Engineer: The target is the exodeoxyribonuclease 7 small subunit from Burkholderiales: MPKAPSPSSPPASEPGTPPLPANYEEAMRELEQLVVQLESGELPLEQLLAAYQRGAELLQFCNGRLEAVESQIKVLDEGMLKPWTPE

The starting binder is a nanobody: QVQLVESGGGLVQAGGSLRLSCAASGFLFIFYTLAWFRRAPGKEREFVAAIRPFGGSTRYTDSVKGRFTISRDHAKNTVSLQMNSLRPEDTAVYYCARVLAIPLSFGEERFDYWGQGTRVTVSA

Modelled complex:
């Protein structure tokens, strides 16, 4: 199928724009494999930019998921441990 | 070959400043979290600061917040630690370390490569 300019959509009906991973662990797994490929020096030059862009996307995904979890843990901890205080 | 080489340590009076540098080579620097740890005499190595890759944030141990600034230079493959308002308790060997991507925590066991360290001595 030839590529078409269309909005991103999971499942992957857009070749060359794979869907984001379902979770942090899948993203880290994919990133690890991608970095191995990049460091091997075996990727063709034509694929290097896309590989770097995917790596950046996966990093941003991982960072966002971690920050969201850390936020939730902080709220839960403060709710359980927060003493009553007068205004 | 993966290498992390620290430099910039030395003797400084309390209230002074030092800038540490860590030169990285042999790996794709931009995909790694870089961190500084330190080991004071007779103590365990402790986390100081980290900088996450591409679009990521910095983290600091509480005792250095507002005084230390971690930064990275992609063009030079270096990570730096600017240390201001130094105190005698900052005296330690400072180590540069790396871990792939975005670690869940900054325990030393998560970092897979370490530099040899640079000594910082802060006199009263």
């Amino acid at each position: 199928m030839p590529k078409a300019p269309s909005p991103s959509s999971p499942p992957a009906s857009e070749p060359g724009t794979p869907p984001l991973p379902a979770n942090y662990e899948e993203a880290m797994r994919e990133l690890e494999q991608l970095v191995v490929q990049l460091e091997s020096g075996e990727l063709p030059l034509e694929q290097l930019l896309a590989a770097y862009q995917r790596g950046a996307e996966l990093l941003q995904f991982c960072n966002g998921r971690l920050e969201a979890v850390e936020s939730q843990i902080k709220v839960l901890d403060e709710g359980m441990l927060k003493p009553w205080t007068p205004e | 070959q993966v290498q992390l080489v620290e430099s910039g340590g030395g003797l400084v009076q309390a209230g002074g400043s030092l800038r540490l540098s860590c030169a990285a080579s042999g790996f794709l620097f931009i995909f790694y979290t870089l961190a500084w740890f330190r080991r004071a005499p007779g103590k365990e190595r402790e986390f100081v600061a980290a900088i996450r890759p591409f679009g990521g944030s910095t983290r600091y141990t509480d005792s250095v917040k507002g005084r230390f600034t971690i930064s990275r230079d992609h063009a030079k493959n270096t990570v730096s630690l600017q240390m201001n308002s130094l105190r005698p308790e900052d005296t330690a060997v400072y180590y540069c370390a790396r871990v792939l991507a975005i670690p869940l925590s900054f325990g030393e066991e998560r970092f897979d490569y370490w530099g040899q360290g640079t000594r910082v001595t802060v006199s009263a």

How does it sit, numbering each chain sequentially rather than by an antibody scheme?

Analyst: The structures and outcomes here are all computed, so they are plausible estimates rather than measurements. The nanobody lays its three CDR loops against the target's helices. In CDR1, F31 nestles among target V35, L38, Y52, G55 and L59. In CDR2, P53 and F54 cover target L59, while R52 and R59 form salt bridges with target E70. CDR3 places L100 against target E32 and V35, and I102 against target L59, C62 and N63, with a backbone hydrogen bond to target Y24.

Engineer: What does F54I do in CDR2?

Analyst: It is predicted to be advantageous and becomes the parent, the design that further edits build on. Phenylalanine lies against target A56 and L59; isoleucine keeps L59 and trades A56 for Q60. An aliphatic side chain may fit this stretch of helix more comfortably than a flat ring.

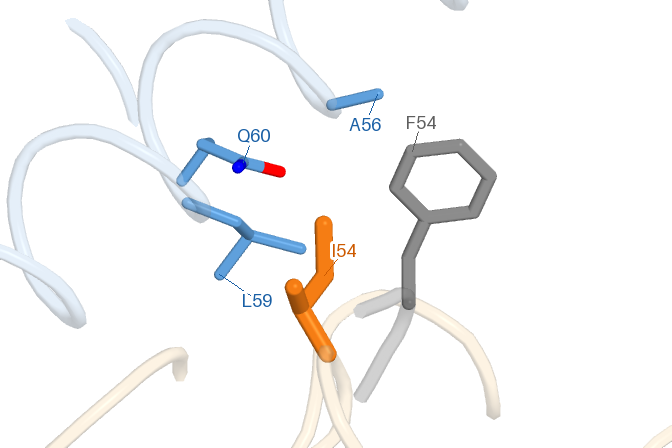
F54I beside target A56, L59 and Q60, with the old side chain gray, the new one orange and target residues blue. Dashes in these pictures mark polar contacts in a single prediction; a bond that most other predictions lack is treated as absent in the text.

Engineer: And I102V, in CDR3?

Analyst: That is predicted to be tolerated, and the parent stays. Valine, one carbon shorter, keeps the backbone bond to target Y24 and the contact with C62 but lets go of N63. New hydrogen bonds join binder Y32 to target E39, and the backbones of binder P53 and I54 to target N63, perhaps making up the difference.

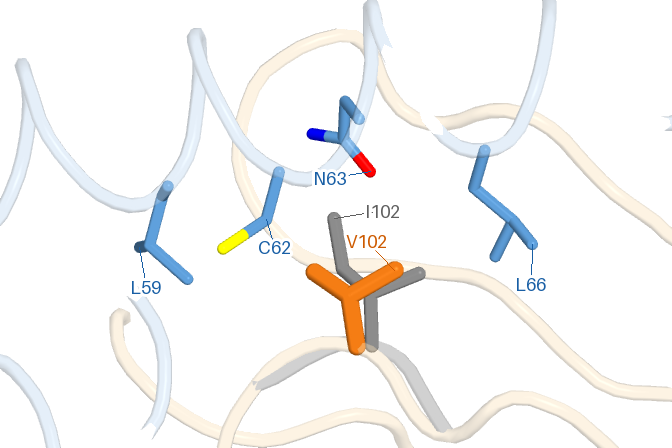
I102V with target L59, C62, N63 and L66.

Engineer: How does I54G fare?

Analyst: It ranks worse, so isoleucine remains. Glycine gives up the packing against target L59 and Q60 and only grazes N63. Binder A101 picks up target L31, but that apparently cannot replace a side chain at 54.

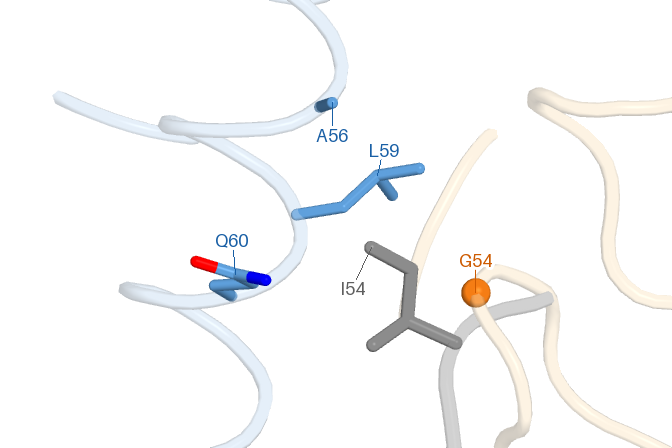
I54G with target A56, L59 and Q60.

Engineer: What about P103Y in CDR3?

Analyst: The modelled interface deteriorates sharply. Proline only brushes target Y24 and L66, yet with tyrosine the binder cannot be placed reliably, so there are no new contacts to interpret. Proline restricts the backbone and may be holding the loop in shape.

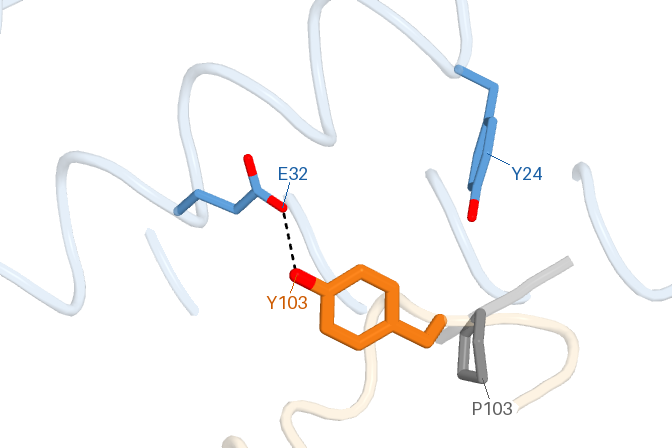
P103Y with target Y24 and E32.

Engineer: What happens with Y32F in CDR1?

Analyst: This edit is predicted to be damaging and is dropped. Tyrosine sits at the edge of target V35 and E39, whereas phenylalanine makes no lasting contact. The only chemical difference is the hydroxyl, so a polar interaction near E39 may matter.

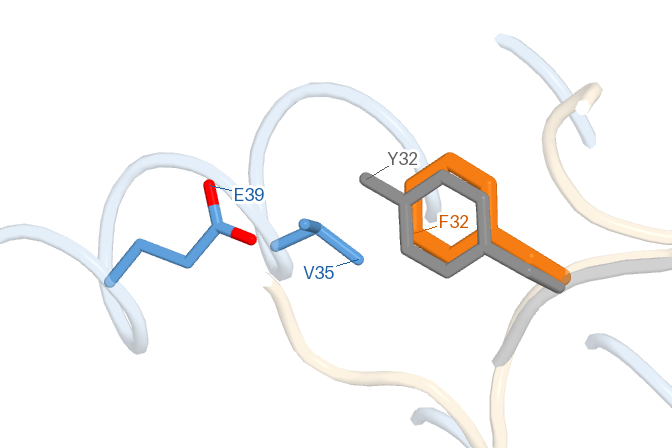
Y32F with target V35 and E39.

Engineer: And R52G in CDR2?

Analyst: The mutant ranks far worse. In this parent, arginine hydrogen-bonds to target N63, lies along L66 and pairs with the charge of E70. Glycine does none of that. Binder I102 also loses target C62, although binder L28 gains target V35. Both the missing side chain and a looser backbone could contribute.

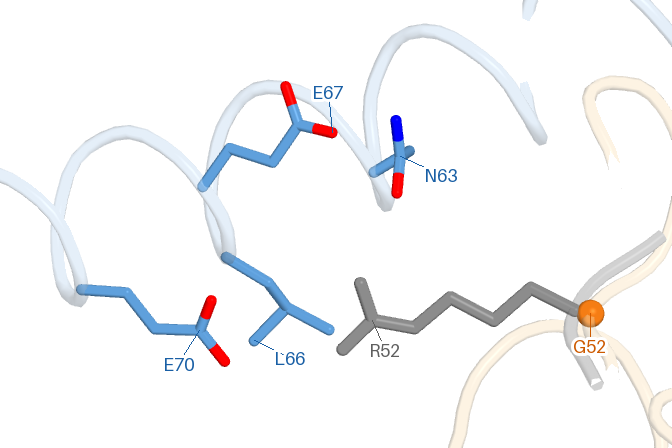
R52G with target N63, L66, E67 and E70.

Engineer: Where does L100F, in CDR3, land?

Analyst: The modelled interface improves, making F54I+L100F the parent. Leucine reaches target E32 and V35; phenylalanine keeps both and extends to M28 and L31. Binder F31 now meets target L31 too, while binder L28 loses its backbone hydrogen bond to target E39. The broad ring probably covers this largely hydrophobic patch more fully.

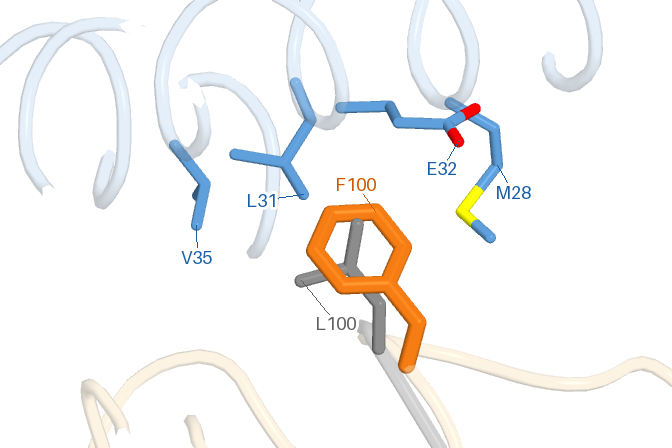
L100F with target M28, L31, E32 and V35.

Engineer: What of L104Y, further along that loop?

Analyst: It ranks about level with the parent, which keeps leucine. Both side chains rest on target Y24, and tyrosine also reaches L66. The extra contact brings no evident benefit.

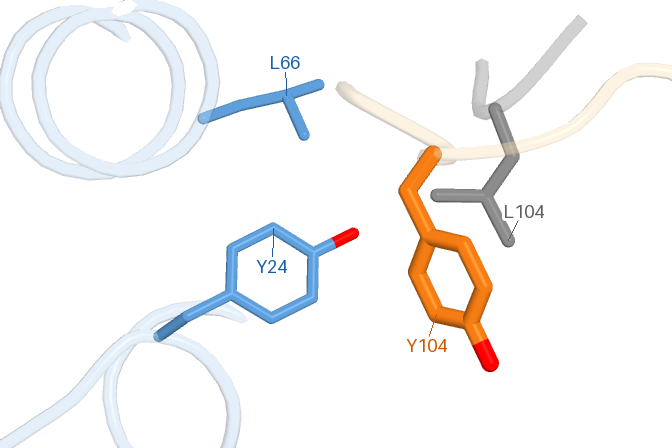
L104Y with target Y24 and L66.

Engineer: How does F100I compare?

Analyst: It ranks worse, and phenylalanine stays. Isoleucine holds target E32 and V35 but falls short of M28 and L31. Binder L28 regains its bond to target E39 and adds target Y52, and binder Y32 settles against target V35. Those gains seem to be worth less than the ring's reach.

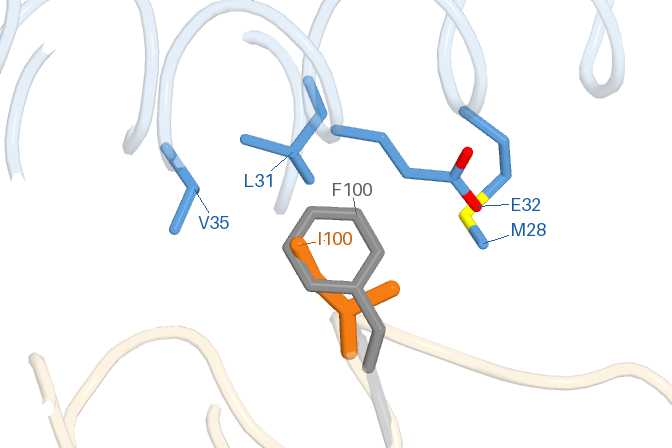
F100I with target M28, L31, E32 and V35.

Engineer: What does I54M do in CDR2?

Analyst: It ranks better, so the parent is now F54M+L100F relative to the start. In the outgoing parent, isoleucine contacts only target L59, whereas methionine spans A56, L59 and Q60. The backbone of binder P53 also gains a hydrogen bond to target N63. A long, flexible side chain can plausibly follow the helix surface, which phenylalanine and isoleucine each cover only in part.

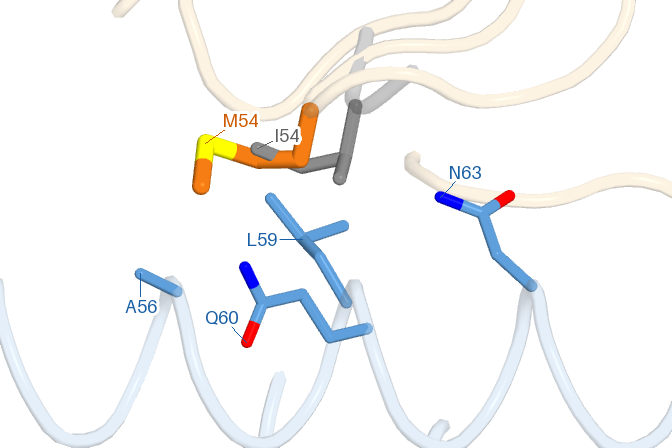
I54M with target A56, L59, Q60 and N63.

Engineer: And F100L on this parent?

Analyst: Restoring leucine is predicted to be severely damaging. It retains target E32 and V35 but loses L31. The effect spreads, with binder F31 also leaving target L31 and binder M54 leaving target Q60. This suggests that the ring helps seat other residues as well as making its own contacts.

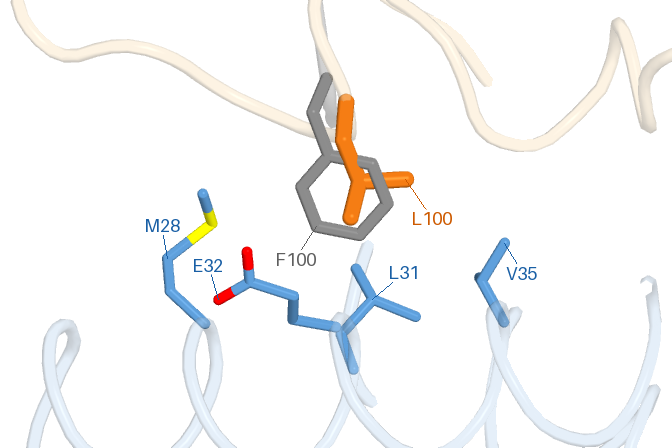
F100L with target M28, L31, E32 and V35.

Engineer: How does I102V behave alongside M54 and F100?

Analyst: Again it is predicted to be tolerated, without displacing the parent. Valine gives up target L59 but preserves the packing against C62 and N63 and the backbone bond to Y24. Isoleucine's extra carbon appears dispensable in both backgrounds.

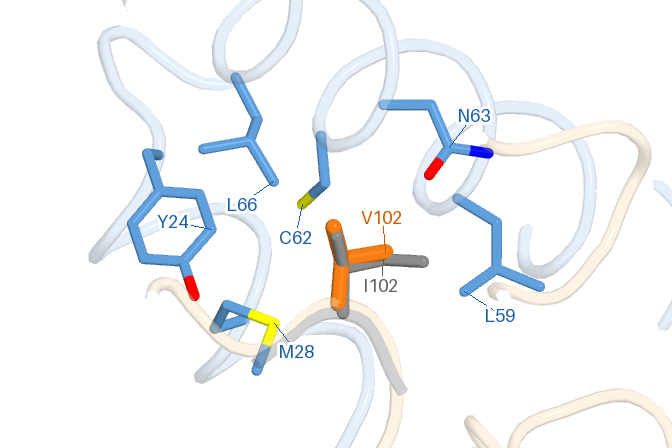
I102V with target Y24, M28, L59, C62, N63 and L66.

Engineer: And I102Y at the same position?

Analyst: That mutant ranks far worse. Tyrosine keeps all of isoleucine's contacts and adds target L66, as does binder L104. CDR2, however, loses ground: R52 comes off target L66, P53 loses its bond to target N63, and M54 leaves target Q60. The bulky ring may crowd the neighbouring loop away from the helix.

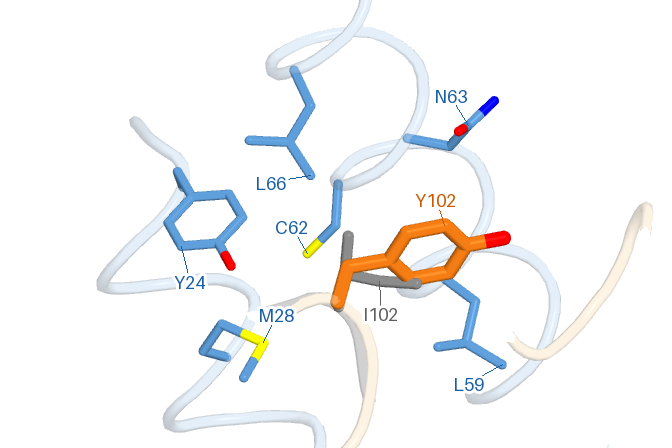
I102Y with target Y24, M28, L59, C62, N63 and L66.

Engineer: What comes of S105Y in CDR3?

Analyst: The ranking is essentially unchanged, and serine stays. Neither residue has a consistent partner on the target, so this position probably lies outside the working interface.

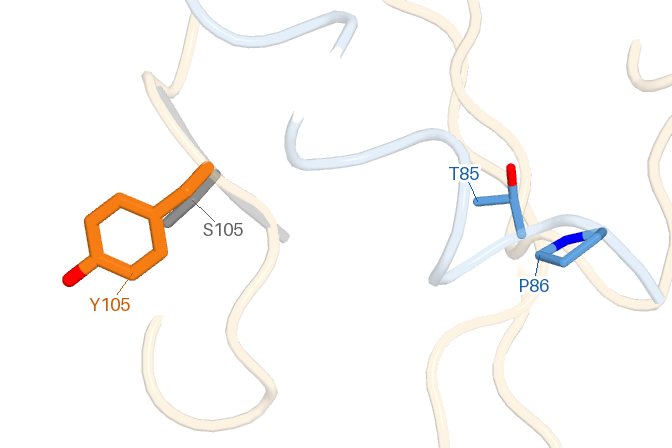
S105Y with target T85 and P86.

Engineer: How about P103G?

Analyst: It is predicted to be highly damaging. Glycine skims target Y24 and L66 just as proline does, so its own contacts don't explain the result. Around it, binder L104 moves from target Y24 to L66 and V69, and binder I102 gains target L66. Binder R52 and M54 lose target L66 and Q60, respectively. The rearrangement fits the idea that proline shapes CDR3, a role neither glycine nor tyrosine seems to fill.

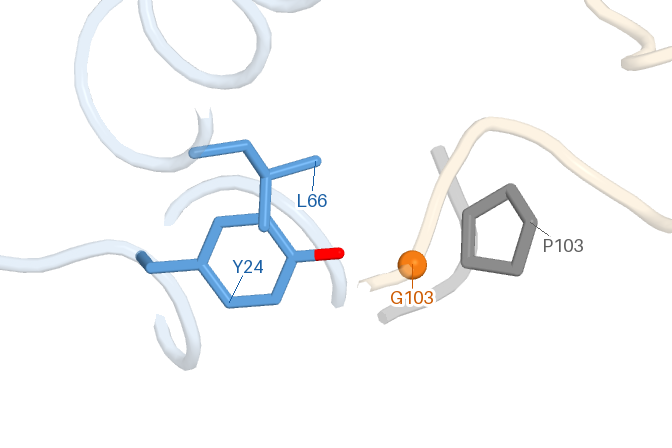
P103G with target Y24 and L66.

Engineer: What is the effect of R59Y in CDR2?

Analyst: The modelled interface deteriorates, so arginine is retained. Its salt bridge to target E70 becomes a hydrogen bond from tyrosine, and binder S57 gains a hydrogen bond to target E67. Neutral partners appear to suit this acidic patch less well than a positive charge at 59.

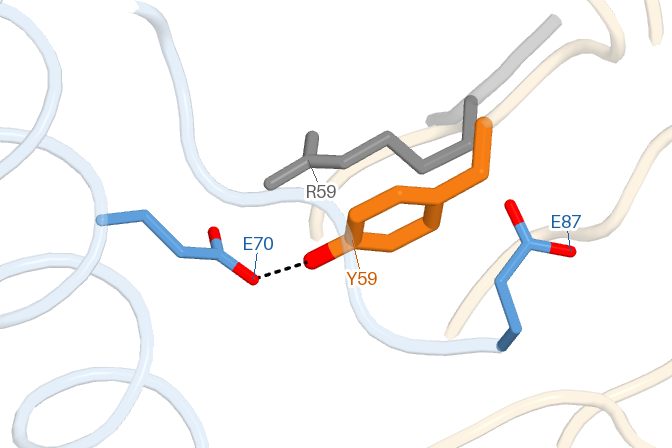
R59Y with target E70 and E87.

Engineer: And R52T, in the same loop?

Analyst: Threonine is predicted to be tolerated, though the parent keeps arginine. Here arginine only leans on target L66, without its earlier salt bridge, and threonine just grazes N63. Binder P53 loses its bond to target N63, but binder R59, I102 and L104 gain packing against target E70, L66 and R65, respectively. Arginine therefore seems optional in this parent. Because R52G belongs to a different parent, the contrast could reflect either the background or glycine's flexibility.

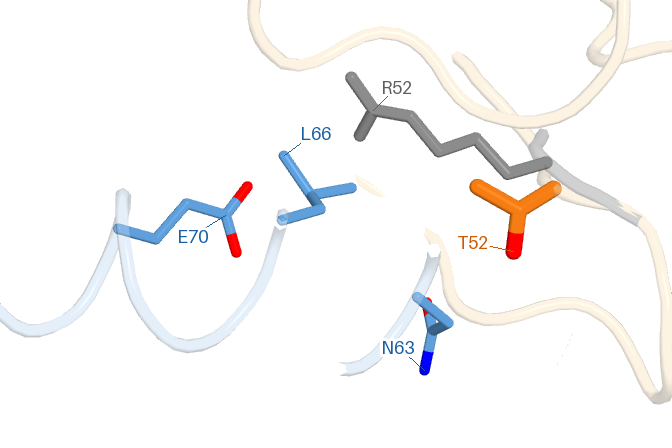
R52T with target N63, L66 and E70.

Engineer: What does F100V do in CDR3?

Analyst: It ranks far worse and is set aside. The binder adopts a different pose, with valine against target E25 and M28 instead of phenylalanine against L31, E32 and V35. Valine is probably too short to anchor the loop on the original patch.

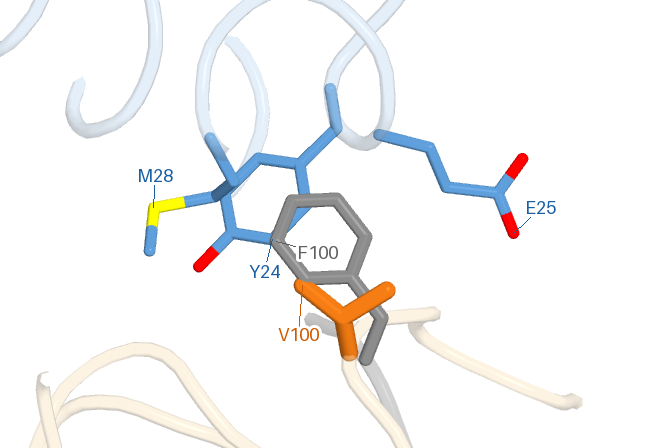
F100V with target Y24, E25 and M28, the old binder laid onto the new pose.

Engineer: Which design comes out best overall?

Analyst: F54M+L100F, which ranks far better than the start and has a confidently predicted interface. Its sequence is: QVQLVESGGGLVQAGGSLRLSCAASGFLFIFYTLAWFRRAPGKEREFVAAIRPMGGSTRYTDSVKGRFTISRDHAKNTVSLQMNSLRPEDTAVYYCARVFAIPLSFGEERFDYWGQGTRVTVSA

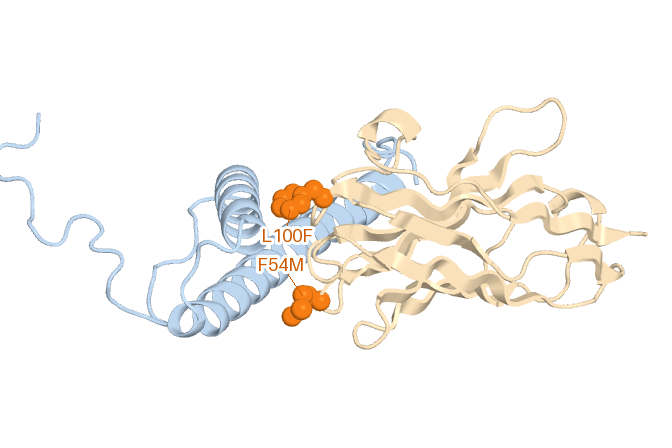
The whole final complex, with the target pale blue, the binder pale orange and the side chains of F54M+L100F as orange spheres.

Engineer: So what does this target want from a binder?

Analyst: The predictions favor hydrophobic coverage of its helices, with each side chain shaped to its patch. Binder position 100 does best with phenylalanine over target L31, E32 and V35, and position 54 with flexible methionine across target A56, L59 and Q60. Position 102 suits a compact branched residue, isoleucine or valine, beside target C62, with its backbone bonded to target Y24. Binder F31 also makes broad contact, though no mutant tests it.

Around that core, the predictions favor binder R59 opposite target E70, the hydroxyl of binder Y32, and proline at 103, presumably for loop shape. There is latitude for threonine at 52 and tyrosine at 104 or 105. They argue against smaller aliphatic residues at 100, tyrosine at 59, 102 or 103, and glycine at 52, 54 or 103.